How does a binder grip a surface where greasy and charged side chains sit side by side? Burying nonpolar groups is favorable, but charged groups and backbone edges that lose their water need new partners. That is the problem posed by the strands and loops of this site on a hexapeptide-repeat transferase protein from Plantibacter.

The target sequence, possibly one domain of the protein, is: MARVYEEIEGRTGEVERYRHHPNGKGMVAARALIDPSAFIERTTFVEADADIRANAWIGAGTWIDRSAVIGEGAFIGANVHIGERCVIGRGARVGSDARLGADVQVAHGASVDRDARVADRTVVGSERPVMTEPTVRQTNRAPRRPRANGTDRFGKAA

The starting nanobody is: QVQLVESGGGSVQAGGSLRLSCAASGKTSSIKTMGWFRQAPGKEREGVAALIKPGDKKYYADSVKGRFTVSLDNAKNTVYLQMNSLKPEDTALYYCAASRFFVFGLSSSEDYDYWGQGTQVTVSA

The predicted pose of the binder on its target:
């Protein structure tokens, strides 16, 4: 009756398995680590080895590339490309239509403007106090406001 | 704001090959998926093959797997459909389509924003 996975042929002929994530119906690789509470809207595509943490919110038409990490409570807008191995910090916000290159790091709570083009290996939001950035920890989520406060992004039709 | 122009259709004997082309122009940087559909007389339009541009990922209808290959020339913004081992049941009007979204599943024609005029493929026994 229902197929759990869709098989998609890649560039070199290899076949990878993808499934629809229940919360939002976005297409995610079988090898991606997706927290059940994360929202991933339909038409968004998440590649293998990506790690999408709790309460992340990802808009439509977005491409989360291989091995990217989307931090707890992070907000990613529509039509965004998050390059390979990017790390998006807890509570960070990436505006719609942004393009992040490979190995970009967005500090916790930092923002990337809509339409931004961020070059490979750029660090956003922590240029000055760099060396003391904490390692991400899986602690109790201090009452960060999940999507309730930042969800005004689904306002309208465009 | 995206225009699609198909070419390469024609008549061929069963067992033969044809290569269809679809050139995209306009705001093509927004296109994430390009696909081929076909419609035979008296039948509903059906998806044939699709290519998701980032990552060059490909879908095929079961009826054409192993015989048809979709490919993309990014520099020319042109998608191709190489059709081998053609059968009379492949006779149809073939359409190129494009979407600003990642489209999975060939039955999702409503998710395609732009369509070409179609090119006829006729396969005689």
């Amino acid at each position: 009756m229902a197929r759990v996975y869709e098989e998609i042929e890649g560039r070199t002929g290899e076949v990878e398995r993808y499934r629809h994530h229940p919360n939002g119906k976005g297409m995610v690789a079988a090898r991606a680590l997706i927290d059940p509470s994360a929202f991933i809207e339909r038409t968004t595509f998440v590649e293998a080895d990506a790690d999408i943490r709790a309460n992340a919110w990802i808009g439509a038409g977005t491409w989360i590339d291989r091995s990217a990490v989307i931090g707890e409570g992070a907000f990613i807008g529509a039509n965004v490309h998050i390059g390979e191995r990017c790390v998006i910090g807890r509570g960070a916000r990436v505006g719609s239509d942004a393009r992040l290159g490979a190995d970009v790091q967005v500090a916790h709570g930092a923002s990337v403007d809509r339409d931004a083009r961020v070059a490979d290996r750029t660090v956003v939001g922590s240029e000055r106090p760099v060396m003391t950035e904490p390692t991400v920890r899986q602690t109790n989520r201090a009452p960060r406001r999940p999507r309730a406060n930042g969800t005004d992004r689904f306002g309208k039709a465009a | 704001q995206v225009q699609l122009v198909e070419s390469g259709g024609g008549s061929v004997q069963a067992g033969g090959s044809l290569r269809l082309s679809c050139a995209a122009s306009g705001k093509t940087s927004s296109i994430k998926t390009m696909g081929w559909f076909r419609q035979a007389p008296g039948k509903e339009r059906e998806g044939v093959a699709a290519l998701i541009k980032p990552g060059d990922k490909k879908y095929y209808a079961d009826s054409v797997k192993g015989r048809f290959t979709v490919s993309l020339d990014n520099a020319k913004n042109t998608v191709y459909l190489q059709m081998n081992s053609l059968k009379p049941e492949d006779t149809a009007l073939y359409y190129c389509a494009a979407s600003r979204f990642f489209v999975f599943g060939l039955s999702s024609s409503e998710d395609y924003d732009y369509w070409g005029q179609g090119t006829q493929v006729t396969v005689s026994a």

All structures and binding outcomes here are computational estimates, and none has been measured. Residues are numbered sequentially along each chain, without an antibody numbering scheme. Every mutation is in the nanobody, and each variant is compared with the parent sequence, the best design up to that point.

What happens on changing Phe104 to Ser in CDR3? Predicted affinity is higher, and this variant becomes the parent sequence. The ring lay against the target's Ile8, Met27 and Phe45, whereas serine only grazes its Glu6 and Met27. Elsewhere, the binder's Asp62 gains a salt bridge to target Arg3 and its Phe101 reaches target Gly61, while its Lys32 and Tyr59 let go of target Gly61 and Ile8. A smaller residue may let the loop settle more comfortably.

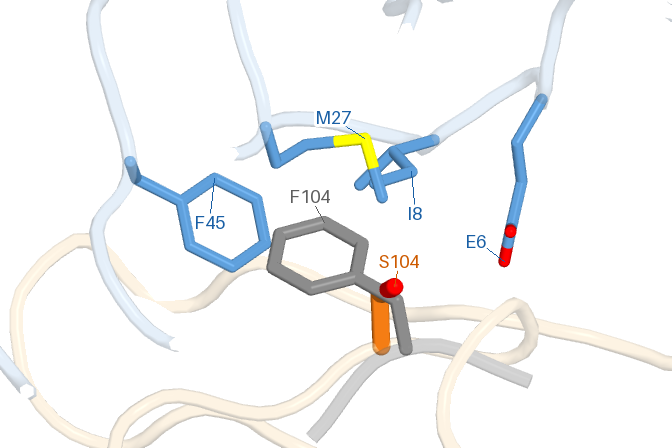
Phe104 to Ser, with the old side chain in gray, the new one in orange, and target Glu6, Ile8, Met27 and Phe45 in blue. The close-ups each come from a single predicted structure, whose polar contacts are dashed; the text goes by what most predictions agree on, which may be fewer bonds.

How do Pro54 to Asp, Asp56 to Gly and Asp111 to Glu fare together? The variant scores far below the parent sequence and cannot be placed reliably on the target. In the parent, CDR2's Pro54 and Asp56 rest on target Trp63 and Arg11, and CDR3's Asp111 pairs with target Arg42. A carboxylate is probably a poor substitute for proline against an indole, but any of the three could be responsible.

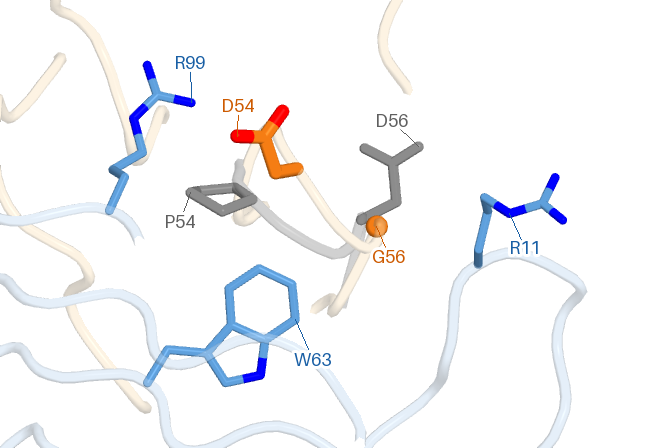
Asp56 to Gly and Pro54 to Asp, with target Arg11, Trp63 and Arg99.

What about Lys58 to Ala, Phe101 to Tyr and Leu106 to Ile? By the model, this variant is far less likely to bind, and no convincing complex emerges. Lys58 made a backbone hydrogen bond with target Glu9, Phe101 lay on target Thr43, Ala60 and Gly61, and Leu106 touched target Glu6. Alanine could keep that backbone bond and the other swaps are modest, so the contacts do not explain the loss.

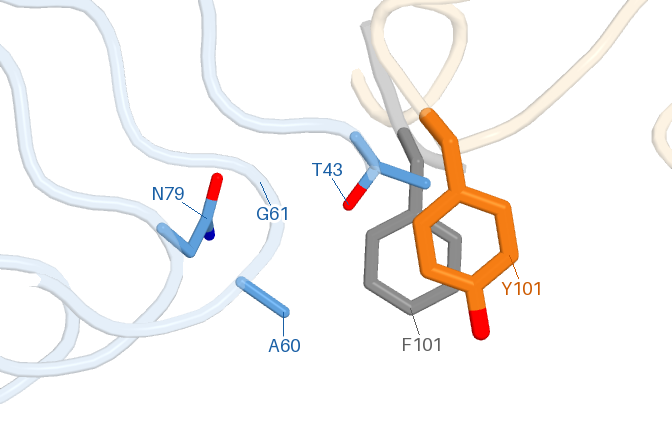
Phe101 to Tyr, with target Thr43, Ala60, Gly61 and Asn79.

What does Glu110 to Lys do in CDR3? Predicted affinity is lower. Neither side chain holds a steady contact with the target, so the cause is presumably indirect. The neighboring Asp111 pairs with target Arg42, and a positive charge may be unwelcome nearby.

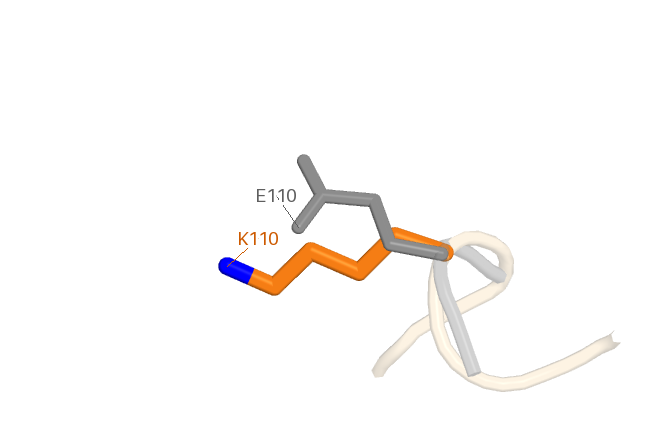
Glu110 to Lys, with the parent laid onto the variant's pose and no target residue close enough to draw.

How does Gly105 to Phe compare? It scores level with the parent sequence, which is kept. The glycine's backbone hydrogen bond to target Glu6 gives way to a glancing touch. The binder's Tyr59 regains target Ile8 while its Phe101 leaves target Gly61, so gains and losses may cancel.

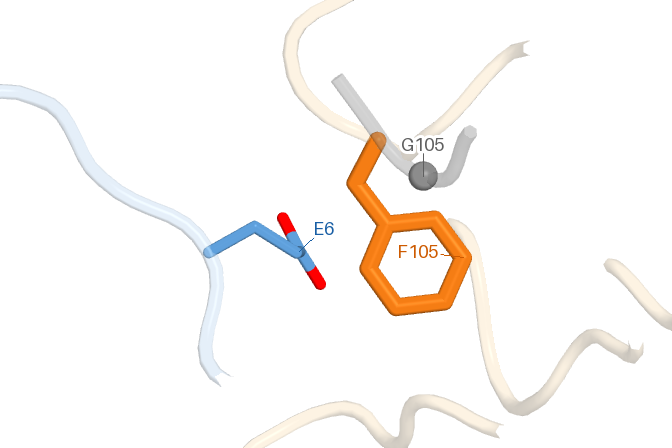
Gly105 to Phe, with target Glu6.

What follows from Ile52 to Thr in CDR2? Predicted affinity is far lower, and the model finds no dependable pose. Isoleucine sat against target Phe45. Threonine is also branched, but it is shorter and carries a hydroxyl, which suggests that this aromatic patch needs a fully nonpolar partner.

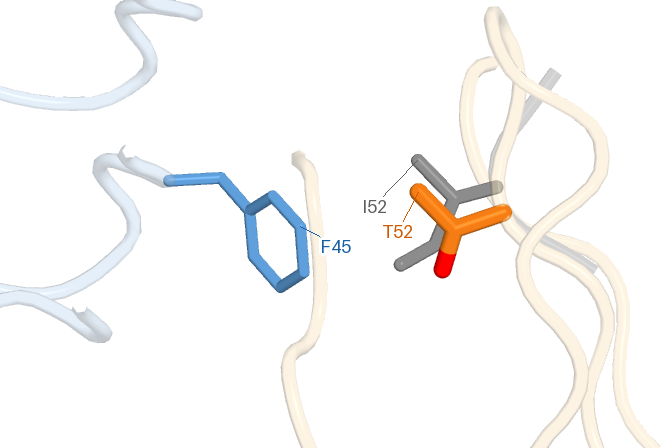
Ile52 to Thr, with target Phe45.

What is the effect of Phe102 to Trp in CDR3? The variant scores below the parent sequence. Both rings contact the target's Phe45, Gly61, Thr62 and Trp63, but with tryptophan the nanobody shifts its pose. The larger ring system probably fits only by displacing the rest of the interface.

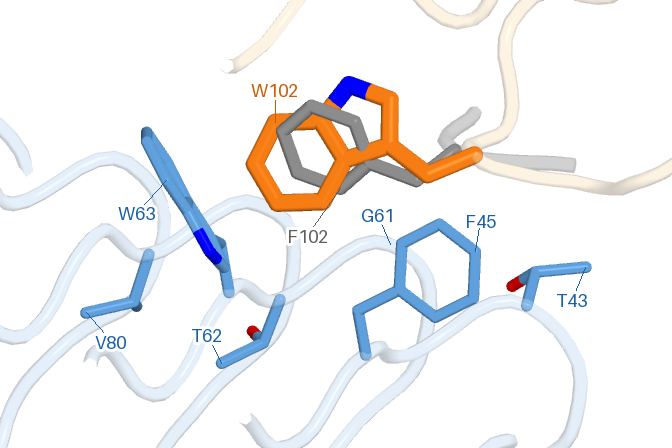
Phe102 to Trp, with target residues including Phe45, Gly61, Thr62 and Trp63.

Where do Asp56 to Gly, Ser104 to Asn and Gly105 to Phe lead? The model rates this variant less likely to bind. Position 56 goes from resting on target Arg11 to skimming that loop, Asn104 only brushes target Met27, and position 105 loses its bond to target Glu6. The binder's Asp62 also parts from target Arg3. Since Phe105 alone was neutral, suspicion falls on the other two mutations or on the combination.

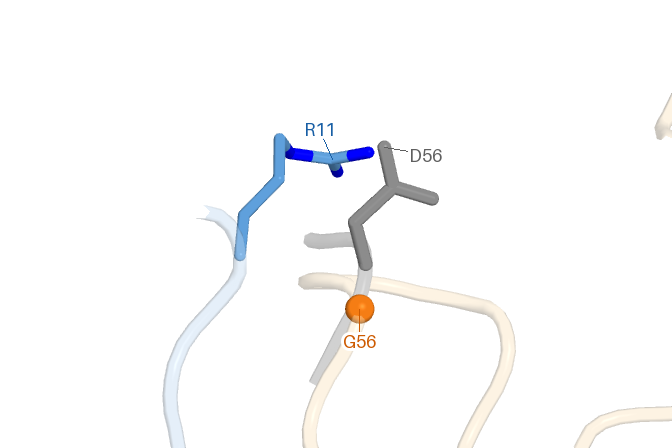
Asp56 to Gly, with target Arg11.

What of Lys32 to Thr in CDR1, with Gly105 to His and Leu106 to His? Predicted affinity is lower. Position 32 trades a faint contact with target Asn79 for one with target Arg99, and neither histidine keeps its predecessor's hold on target Glu6. Releasing that strand plausibly hurts, though the three effects cannot be separated.

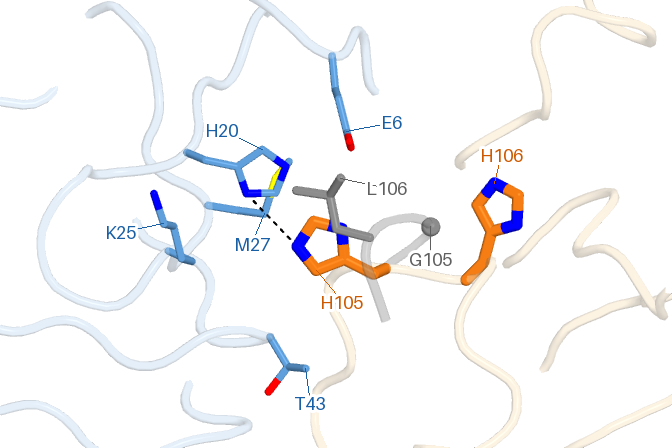
Leu106 to His and Gly105 to His, with the parent laid onto the variant's pose and target residues including Glu6, His20 and Met27.

What happens with Ser104 to Gly? Predicted affinity is essentially unchanged, and serine stays. Glycine lightly touches target His20 and Met27, where serine grazed target Glu6 and Met27. The hydroxyl seems dispensable in this parent, suggesting that serine's advantage over phenylalanine lies in its size.

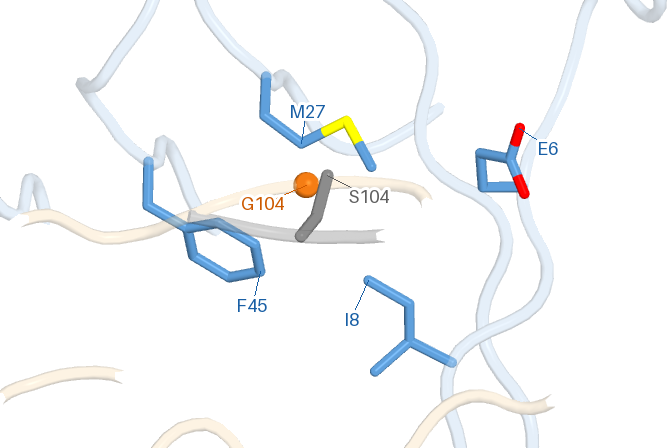
Ser104 to Gly, with target Glu6, Ile8, Met27 and Phe45.

How do Lys58 to Thr, Gly105 to Asp and Leu106 to Ile perform? They score far below the parent sequence, with no trustworthy placement. The original residues held target Glu9 and Glu6, largely through the binder's backbone. Removing a positive charge and adding a negative one beside these glutamates could be unfavorable, but no mutation is isolated.

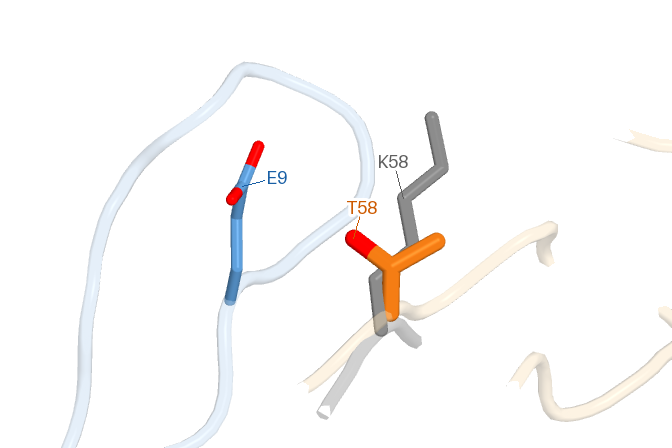
Lys58 to Thr, with the variant laid onto the parent's pose beside target Glu9.

What comes of Pro54 to Trp, Phe102 to Ile and Leu106 to His? This variant is predicted to be less likely to bind. Trp54 extends beyond target Trp63 to Val80, His81 and Arg99, and His106 adds hydrogen bonds to target Glu6. Ile102, however, keeps only target Phe45, giving up Gly61, Thr62 and Trp63. The added contacts may not compensate for the missing ring.

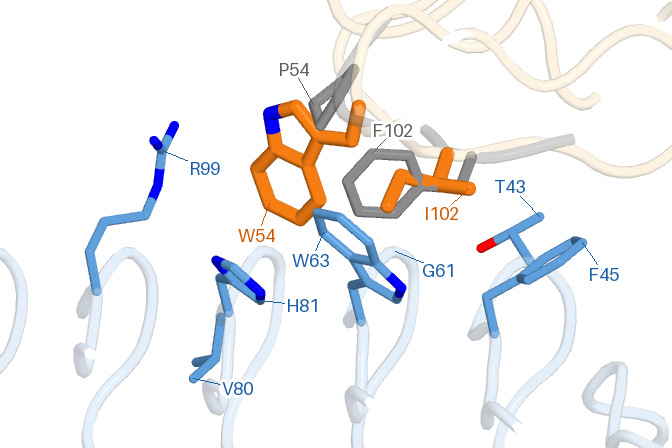
Phe102 to Ile and Pro54 to Trp, with target residues including Phe45, Trp63, Val80, His81 and Arg99.

What about Gly105 to Phe, Leu106 to Ile and Tyr112 to Trp, all in CDR3? Predicted affinity is far higher, and this variant becomes the parent sequence. Phe105 keeps the backbone bond to target Glu6 and also leans against that residue. Position 106 moves from target Glu6 to Tyr5 and His20, forming a backbone hydrogen bond with the histidine. The binder's Ser104 closes on target Glu6 and its Tyr59 regains target Ile8, while position 112 makes no steady contact before or after.

The loop appears to sit more snugly along the target's strands. Yet Phe105 alone was neutral, Ile106 appeared in two poorly scoring variants, and Trp112 is untested alone, so the credit belongs to the set.

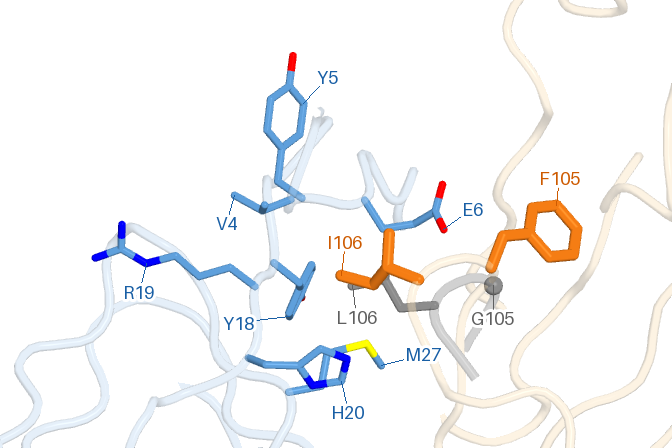
Leu106 to Ile and Gly105 to Phe, with target residues including Tyr5, Glu6 and His20.

How does Phe102 to Val fare? It scores far below the parent sequence. Phenylalanine covered target Phe45, Gly61, Thr62 and Trp63 and made a backbone hydrogen bond with target Thr43. Valine retains only Phe45, and the binder's Ile52 loses its own contact with that ring. As with isoleucine here, a branched aliphatic side chain seems unable to span the patch.

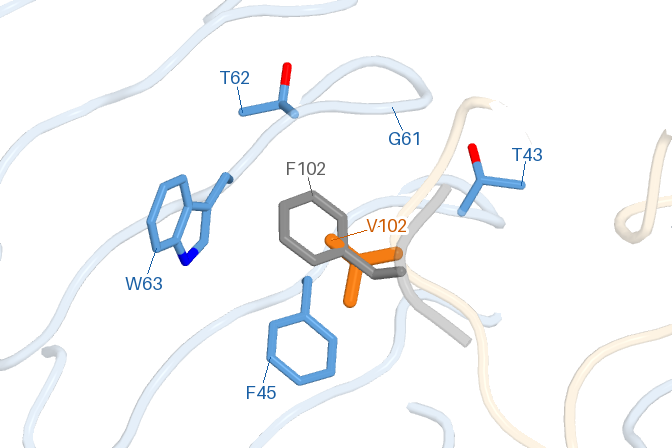
Phe102 to Val, with target Thr43, Phe45, Gly61, Thr62 and Trp63.

What do Tyr59 to Leu, Val103 to Thr and Ser104 to Leu do together? By the model, binding is far less likely. Leu59 lacks the tyrosine's packing on target Glu6 and Ile8, and Thr103 loses the valine's light contacts with target Met27 and Thr43. Leu104 gives up a hydrogen bond to target Glu6 and reaches target Ile8 and Phe45, much as Phe104 did. The binder's Phe102 and Phe105 both lose their backbone bonds. Bulk at 104 may unseat the loop, although the other mutations could contribute.

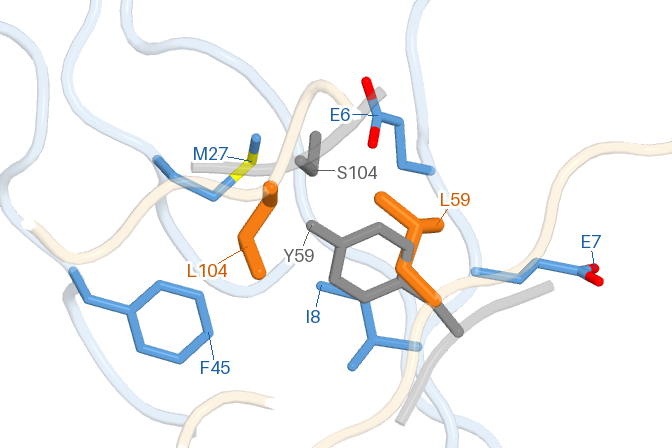
Ser104 to Leu and Tyr59 to Leu, with target Glu6, Glu7, Ile8, Met27 and Phe45.

What is the result of Phe102 to Tyr? It scores about even with the parent sequence, so phenylalanine remains. Tyrosine keeps the backbone bond to target Thr43 and covers the same patch from Phe45 to Trp63. A single aromatic ring seems to be what matters, with room for a hydroxyl.

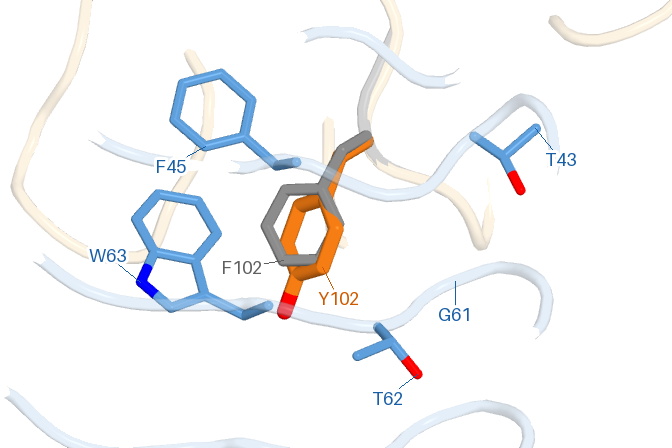
Phe102 to Tyr, with target Thr43, Phe45, Gly61, Thr62 and Trp63.

How do Arg100 to Asp, Ile106 to Leu and Ser109 to Pro compare? Predicted affinity holds steady, and the parent sequence is retained. Positions 100 and 109 stay clear of lasting contact. Leu106 still meets target Tyr5 and His20, adding Glu6 but losing the backbone bond to His20. In this setting, neither isoleucine nor that bond appears essential.

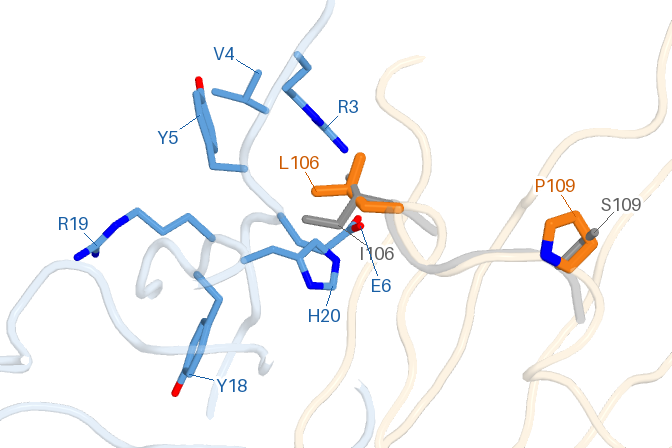
Ile106 to Leu and Ser109 to Pro, with target residues including Tyr5, Glu6 and His20.

What does Glu110 to Asp do? The variant is about as likely to bind, by the model, and is not carried forward. Neither acid makes a steady target contact. Given the earlier drop with lysine, charge here probably matters more than length.

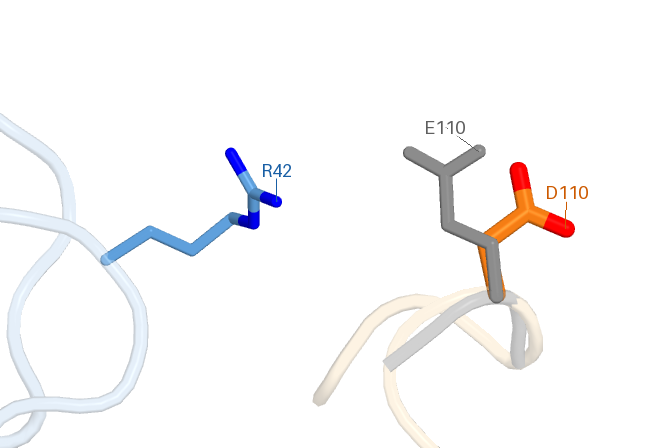
Glu110 to Asp, with target Arg42.

The best design carries Phe104 to Ser, Gly105 to Phe, Leu106 to Ile and Tyr112 to Trp. It scores far above the starting nanobody, and its modelled interface is confident.

Its sequence is: QVQLVESGGGSVQAGGSLRLSCAASGKTSSIKTMGWFRQAPGKEREGVAALIKPGDKKYYADSVKGRFTVSLDNAKNTVYLQMNSLKPEDTALYYCAASRFFVSFISSSEDWDYWGQGTQVTVSA

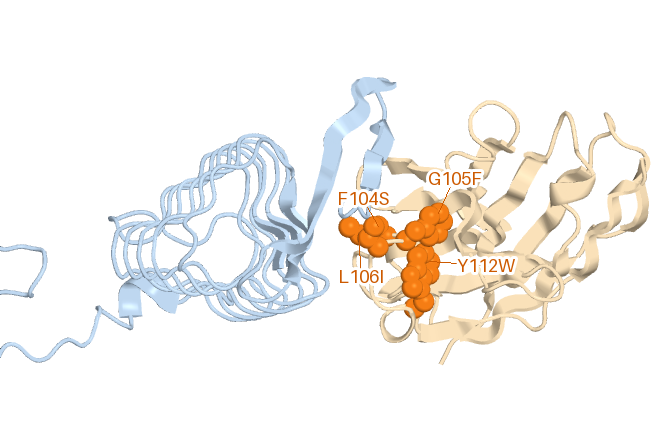
The whole final complex, with the target in pale blue, the nanobody in pale orange and the side chains that differ from the start as orange spheres.

What, then, does this target want from a binder? The predictions favor a nonpolar center, with Ile52 against target Phe45 and phenylalanine or tyrosine at 102 reaching across to target Trp63. They favor a small residue at 104, and Phe105, Ile106 and Trp112 as a set, with 105 holding target Glu6 and either isoleucine or leucine at 106 against target Tyr5 and His20.

Around that center, the best model keeps the binder's Pro54 on target Trp63, its Lys58 backbone paired with target Glu9, and its Tyr59 on target Ile8. Salt bridges link binder Lys57, Asp62, Lys65 and Asp111 to target Glu47, Arg3, Glu7 and Arg42, respectively, though none of these supporting positions was tested alone. The predictions disfavor threonine at 52, tryptophan or a branched aliphatic residue at 102, bulk at 104, and lysine in place of an acid at 110.